Mutating an antibody Fv against a DUF3990 protein

The target is a DUF3990 domain-containing protein from Bacillota: MESKIILFHSDEESKCKKFVEEENSLIISENSKDDIWLGKGMYFWDNKGNANWWKVKQESRHKDKRYSIVIVNAVLNSLLDLTDFEVYMKMEELWQEVCKLCNLDSNVPVGKKLNFLYETLNFEEKYDLIKIYGKYNRTPNKGFFKFDYQSMKSEPTLNIKCIYSIRNEKCIVEKEIKEE

We start from this Fv, numbered sequentially along each chain: VH: EVKLHQSGAELVNPGASVKISCKAPGYSFRGYYMEWVKQRPGHGLEWIGEINAKNGKTNYNEKFKDKATFTADTSSNTAYMQLSSLTSDDSAVYYCAKQAFRYWGQGTTVTVSS VL: DIELTQSPSSMYASLGERVTITCKASQDVLYQVNWFQQKPGKSPKTLIYHSWQLNDGVPSRFSGSGSGQDYSLIISSLEFEDMGIYYCLQDLFGRATFGGGTKLELK

In silico complex, binder last:
Amino acid sequence: MESKIILFHSDEESKCKKFVEEENSLIISENSKDDIWLGKGMYFWDNKGNANWWKVKQESRHKDKRYSIVIVNAVLNSLLDLTDFEVYMKMEELWQEVCKLCNLDSNVPVGKKLNFLYETLNFEEKYDLIKIYGKYNRTPNKGFFKFDYQSMKSEPTLNIKCIYSIRNEKCIVEKEIKEE
Amino acid sequence: EVKLHQSGAELVNPGASVKISCKAPGYSFRGYYMEWVKQRPGHGLEWIGEINAKNGKTNYNEKFKDKATFTADTSSNTAYMQLSSLTSDDSAVYYCAKQAFRYWGQGTTVTVSS
Amino acid sequence: DIELTQSPSSMYASLGERVTITCKASQDVLYQVNWFQQKPGKSPKTLIYHSWQLNDGVPSRFSGSGSGQDYSLIISSLEFEDMGIYYCLQDLFGRATFGGGTKLELK
Repeated sequence: MESKIILFHSDEESKCKKFVEEENSLIISENSKDDIWLGKGMYFWDNKGNANWWKVKQESRHKDKRYSIVIVNAVLNSLLDLTDFEVYMKMEELWQEVCKLCNLDSNVPVGKKLNFLYETLNFEEKYDLIKIYGKYNRTPNKGFFKFDYQSMKSEPTLNIKCIYSIRNEKCIVEKEIKEE
Repeated sequence: EVKLHQSGAELVNPGASVKISCKAPGYSFRGYYMEWVKQRPGHGLEWIGEINAKNGKTNYNEKFKDKATFTADTSSNTAYMQLSSLTSDDSAVYYCAKQAFRYWGQGTTVTVSS
Repeated sequence: DIELTQSPSSMYASLGERVTITCKASQDVLYQVNWFQQKPGKSPKTLIYHSWQLNDGVPSRFSGSGSGQDYSLIISSLEFEDMGIYYCLQDLFGRATFGGGTKLELK
């Protein structure tokens, strides 16, 4: 029995159409921020609402372009889950040892670390997709989550979003454009 | 889970060639290297090499570069290993494996008659 | 080539016992270690990949640990079906080498 998840990607309509219609057509981000996030790969939200939020944001920035949402059904058999504390600690240990052996600066963005591991340690054969939580600090808690949490070390928030990067299209068992 | 199916046992004469097949599920076949491994009683396991079905790239263990030849047929999702100029030292069980050795075929026994 | 030395070469253990099998590499292999089980006349079955990851359908009593040159396969509570030979392998530079095996037998 395979664990599966439904994931959502927002992008220009032409790119989404190409991705759904062709094999080996992952939409690799051209954004320089990939080095900060999860490196090379196609980025997905774990829910439709976040994909819609991103779509609307991109349409407001690029009013001459039409955006679509791609829905994928992906298997999780080869997931690198960086939201799992024990996996995270293993990856930190690995990265520090790699830096020592290869004489590398360990203070680089996580996307650069992942690109290096995929290129150098054959992660491409071991992990098809990567999961992380992204923090969006510039949106303070308002509305439903607004409360005075001064005495608490943690609080509910909408500012943490779950993000997947698919590096190997082989984990995608079904893909389609969301119909309106 | 990836299920790999290899061709059946072979009994061959010295000096002959044999071709072993390994079929994988289509999506898994195209996206990963197919590995080939030799196992002899008393000699352990040896990596023979690998082929990437997507682009045809091969990597051979230098010990086997004049013995083994890899090919792949994406239309049938089948990889092949041909062993040439067989000797008694080539009598072994041969395995295919995929996804960095996460999944193994059932093995193909090759017996080179004396 | 990177040599892998497994210890012990064979062992006896009782049902329910915690079993640890070790694999020492001739150099740092950066967590690029798999563990697989092979029963007589059967094909290998991978238990652990990338030194700590549990493979599909493998019971949670199996786990892997280690770093650098020293890696271990752990069976937390031995069951009857766990008899067989256990191997480590490394694929650090895409060039695999294998341990000599550990034969596990029930008392």

Everything said here about structures, outcomes and binding is computed rather than measured.

1. Our first variant combines VH R102Q with VL Y31M, and it is strongly disfavored by the calculation. In the starting design, VH R102 hydrogen-bonds to target S78 and the N77 backbone, while VL Y31 hydrogen-bonds to target E93 and rests against E93 and L94. The variant cannot be placed reliably on the target, and either mutation could be responsible.

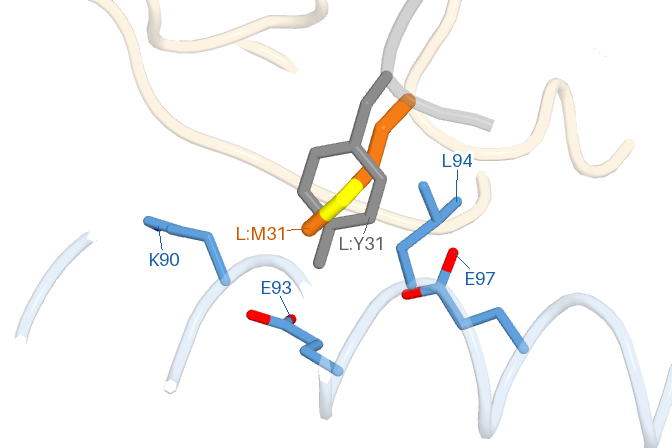
VL Y31M near target E93 and L94, with the old side chain gray, the new one orange and target residues blue. In every panel, a dashed line is a polar contact in that particular model; the discussion ignores those that don't recur across predictions.

2. VL L92I, in CDR-L3, underperforms the starting design in silico. Leucine and isoleucine both only graze target L121, so the contacts do not explain the loss.

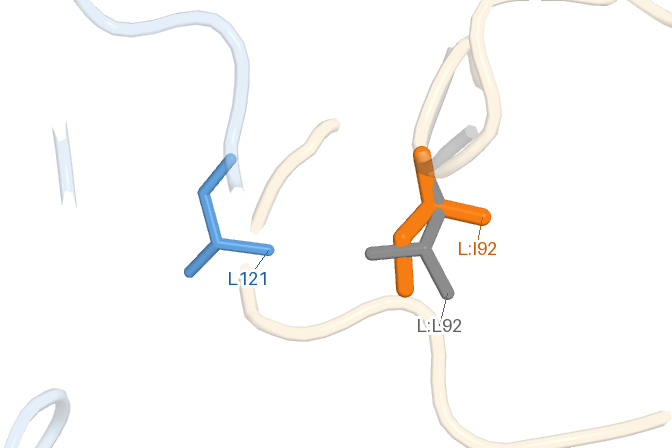
VL L92I beside target L121.

3. Pairing VH Y32W with VL W52A is heavily disfavored. VH Y32 lies against target E125 and K170 and hydrogen-bonds to D128, and VL W52 leans on target K90. With one side chain enlarged and the other cut back, no dependable binding mode is predicted, and we cannot separate their effects.

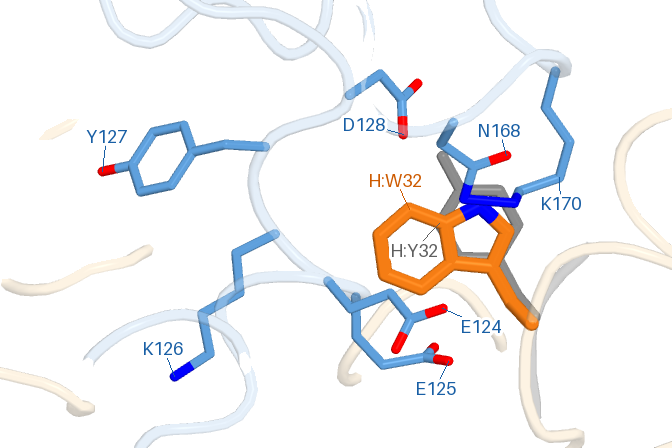
VH Y32W, overlaid on the earlier design's pose, near target E125, D128 and K170.

4. VH Y32H, in CDR-H1, comes out level in silico. Histidine keeps the tyrosine's contacts and adds a hydrogen bond to target N168. VH S28 also meets target K170, and VH Q99 hydrogen-bonds to target S78 and K170. These additions bring no predicted advantage, so we keep the starting design.

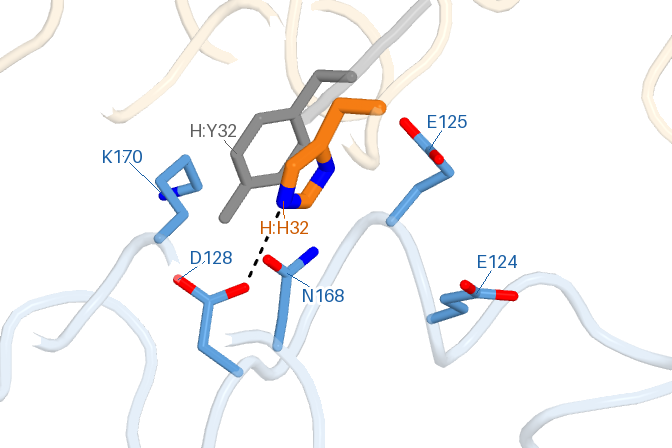
VH Y32H among target E125, D128, N168 and K170.

5. VH Y32E together with VL L92I underperforms by a wide margin, leaving no trustworthy model of the complex. A glutamate in the tyrosine's place may be repelled by target E125 and D128. But remember that VL L92I carries a cost of its own.

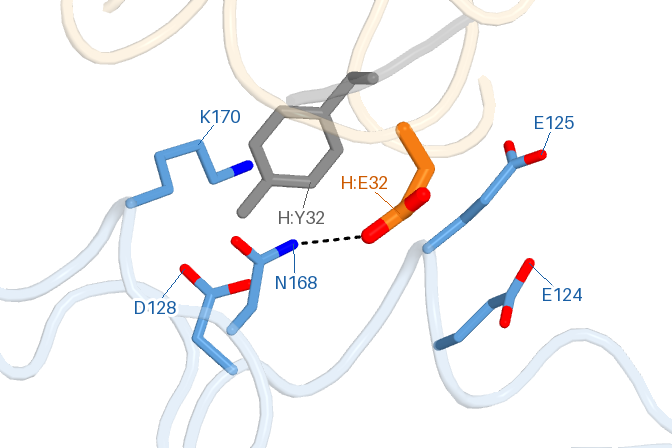
VH Y32E near target E124, E125 and D128.

6. VL Y31F, in CDR-L1, is favored by the calculation and gives us a new working design. Removing the hydroxyl gives up the hydrogen bond to target E93, while the ring stays against E93 and L94. The ring therefore seems to be the useful part on this helix, and the hydroxyl may not repay the cost of shedding water.

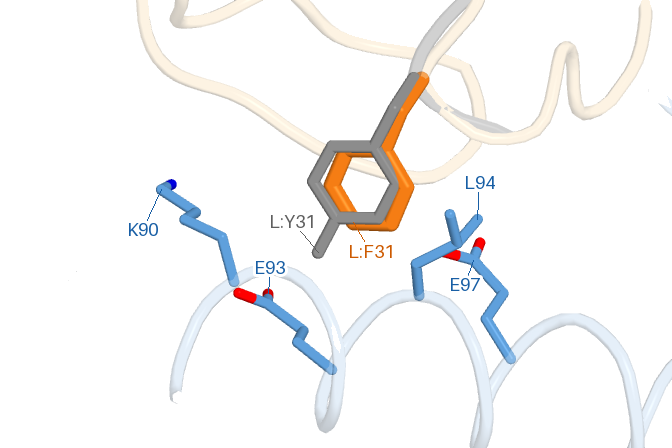
VL Y31F beside target E93 and L94.

7. Next door, VL L30Y strongly underperforms the working design. The leucine sits against target E97, V98, L101 and L121, a mostly hydrophobic helical patch. With tyrosine, the Fv's placement becomes uncertain. A longer, rigid side chain probably fits this patch poorly.

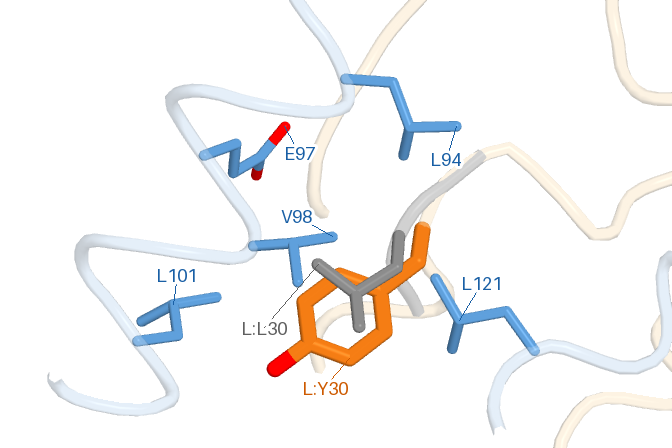
VL L30Y with target E97, V98, L101 and L121.

8. The calculation sharply disfavors VH A100Y, in CDR-H3. The alanine's methyl group touches target K126, which also forms a salt bridge with VL D91 and a hydrogen bond with VL Q32. The variant yields no reliable complex, perhaps because a ring crowds this arrangement.

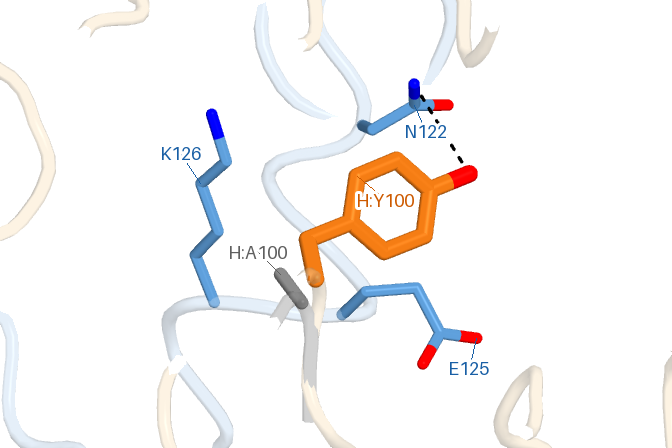
VH A100Y near target N122, E125 and K126.

9. VH Y32L with VH Y33K outperforms the working design in silico, and both mutations carry forward. Leucine stays against target E125 and K170, but loses the D128 hydrogen bond and a contact with N168. Lysine preserves the packing and backbone hydrogen bond to target E125, and its charge may suit this acidic stretch. Elsewhere, VH Q99 settles against target K170 and VL F93 against target L101 and L121, while VL D28 leaves L101. We cannot credit either mutation alone.

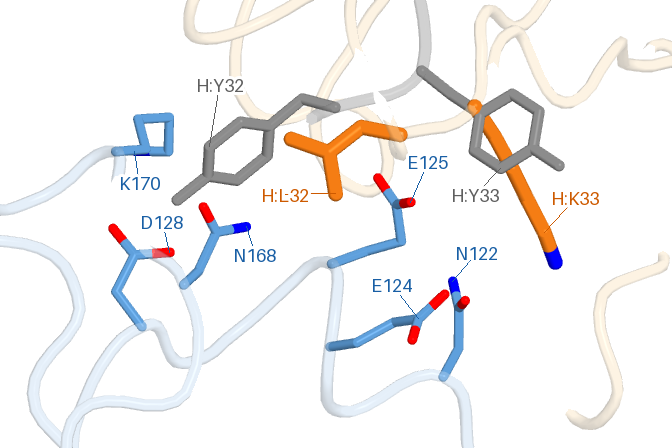
VH Y32L and VH Y33K near target N122, E125, D128 and K170.

10. VL F93L, in CDR-L3, makes little difference to the calculation. Leucine loses the ring's contacts with target L101 and L121, while VL D28 returns to L101 and VH Q99 hydrogen-bonds to target K170. The ring's contribution appears small or replaceable, and we retain phenylalanine.

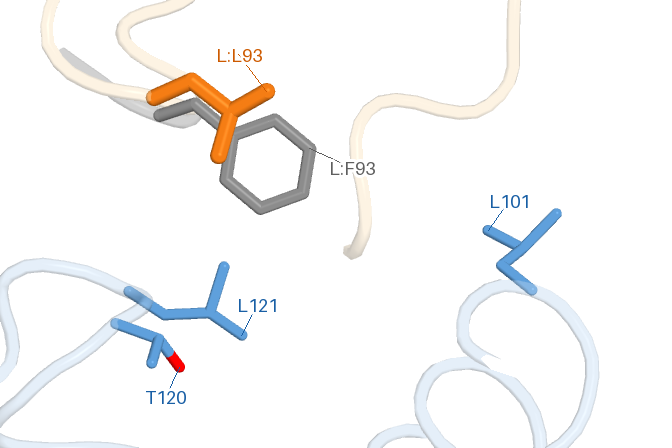
VL F93L beside target L101, T120 and L121.

11. VL H50I, in CDR-L2, performs about as well as the working design and is not adopted. Isoleucine still meets target F123 and Y127, but lacks the histidine's K126 contact and Y127 hydrogen bond. Other contacts shift: VH R102, for example, gains a hydrogen bond to the target K126 backbone, while VL Y49 and VL S67 lose theirs to target N77 and E93. The gains and losses may cancel.

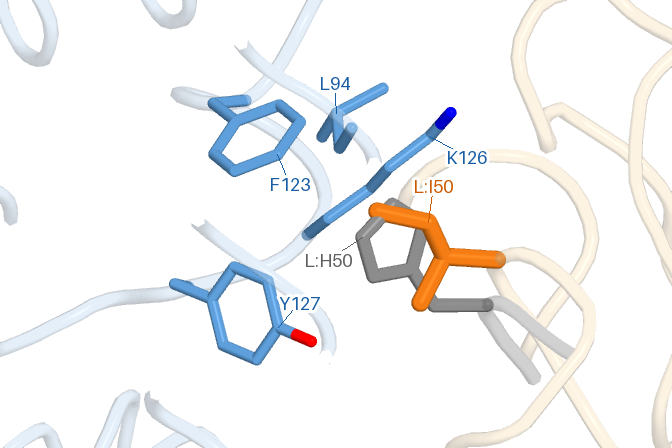
VL H50I among target F123, K126 and Y127.

12. In the same loop, VL W52L is strongly disfavored. Both side chains touch target K90, and the shifts elsewhere are modest, so the contacts hardly explain so large a drop. Possibly the broad indole covers the lysine's long side chain in a way leucine cannot.

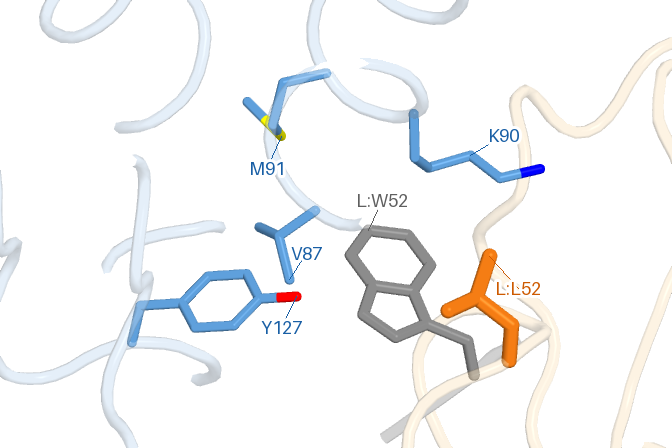
VL W52L near target V87, K90 and M91.

13. VH L32N plus VH R102S underperforms severely in silico. Asparagine hydrogen-bonds to target E125 and K170, but gives up the leucine's packing on K170. Serine makes no lasting contact where arginine reached target N77 and S78, and VL Y49 also loses its bond to N77. Releasing that target loop is a plausible cause, although the mutations are not tested separately.

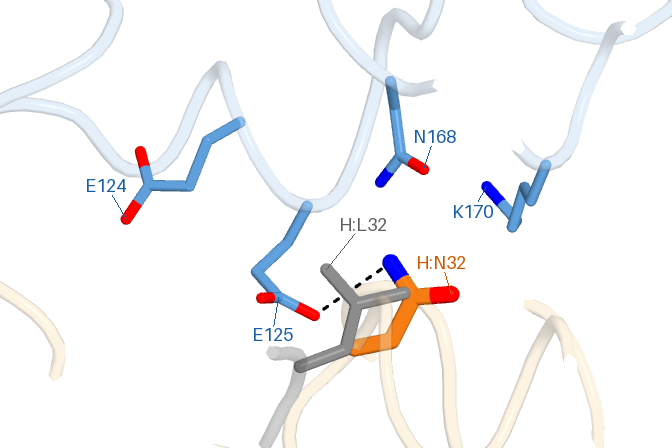
VH L32N with target E125, N168 and K170.

14. VL L30W is disfavored by a large margin. Tryptophan still reaches target V98, L101 and L121, but trades E97 for L94, and VL F93 comes away from target L101. Taken with the tyrosine result, this suggests that the patch prefers leucine's size and shape to a large aromatic.

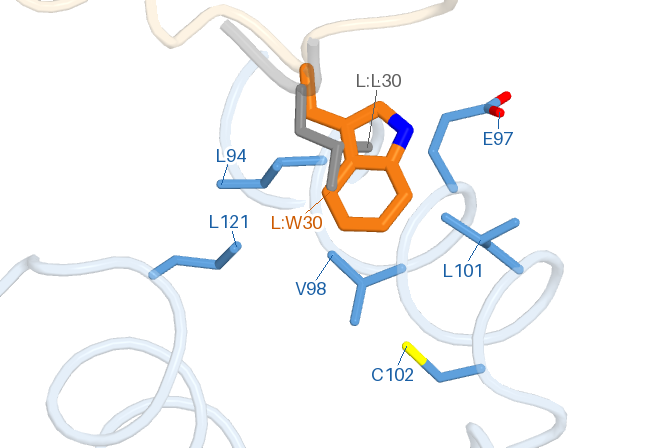
VL L30W among target L94, V98, L101 and L121.

15. Combining VH L32K with VH A100W greatly underperforms the working design. Lysine keeps the leucine's packing, and adds a salt bridge to target D128 and hydrogen bonds to the E124 and E125 backbone. Tryptophan, however, only brushes target K126, where alanine sat closely. Bulk at VH 100 is the likelier culprit, given variant 8, but this pair does not establish it.

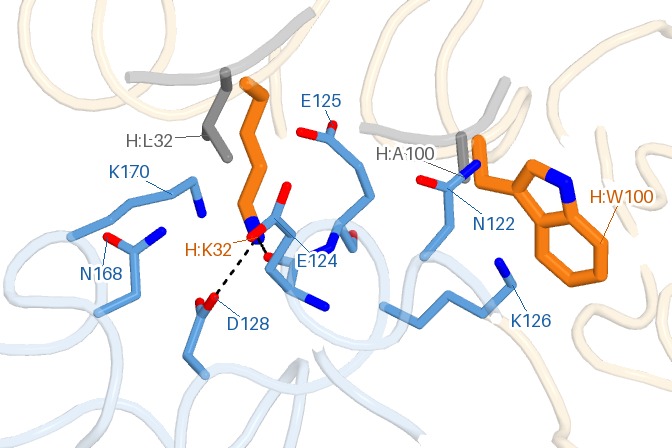
VH L32K and VH A100W near target E124, E125, K126 and D128.

16. The framework mutation VL Y49W is favored by the calculation and joins the working design. Tyrosine's hydrogen bond to the target N77 backbone gives way to packing against S78, K126 and Y127. VH Q99 gains a hydrogen bond to target K170, and VL Q53 stops packing against target Y127. The indole's wider surface seems to outweigh the lost contacts.

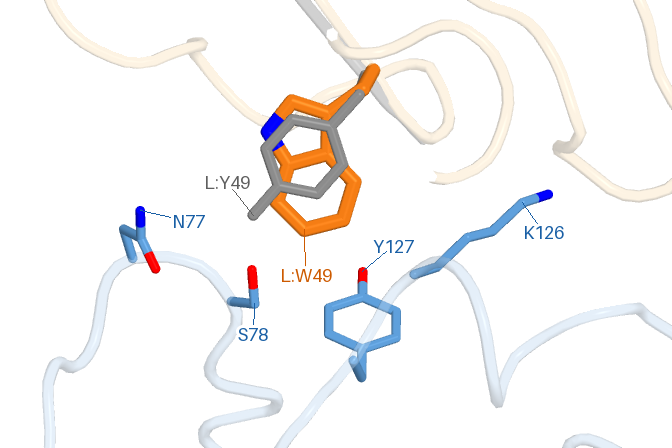
VL Y49W beside target N77, S78, K126 and Y127.

The best design overall carries VH Y32L, VH Y33K, VL Y31F and VL Y49W. It far outperforms the start in silico, and its interface is predicted with confidence.

Here is its sequence: VH: EVKLHQSGAELVNPGASVKISCKAPGYSFRGLKMEWVKQRPGHGLEWIGEINAKNGKTNYNEKFKDKATFTADTSSNTAYMQLSSLTSDDSAVYYCAKQAFRYWGQGTTVTVSS VL: DIELTQSPSSMYASLGERVTITCKASQDVLFQVNWFQQKPGKSPKTLIWHSWQLNDGVPSRFSGSGSGQDYSLIISSLEFEDMGIYYCLQDLFGRATFGGGTKLELK

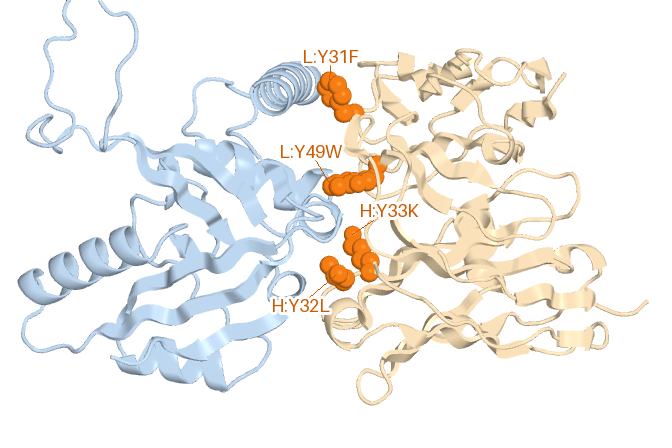
The whole final complex, with the target pale blue, the binder pale orange and side chains that differ from the start as orange spheres.

So what does this target want? Along its helices, the predictions favor hydrophobic side chains of particular shapes: leucine at VL 30 against target V98, L101 and L121, phenylalanine at VL 31 against target E93 and L94, and tryptophan at VL 52 against target K90. Around target K126, they favor tryptophan at VL 49 and a small alanine at VH 100. VL Q32 and VL D91 give that lysine polar partners, though neither is varied here.

VH R102 holds the target's N77–S78 loop and looks worth keeping, while leucine and lysine at VH 32 and 33 are favored together beside target E125. Both readings rest on paired mutations. VL 50 and VL 93 each tolerate an aliphatic replacement.

The predictions argue against large aromatics at VL 30 and VH 100, a smaller side chain at VL 52 and, less certainly, an acid at VH 32. They also caution against adding hydrogen bonds for their own sake, since both favored single mutations give one up while keeping or extending a ring's packing.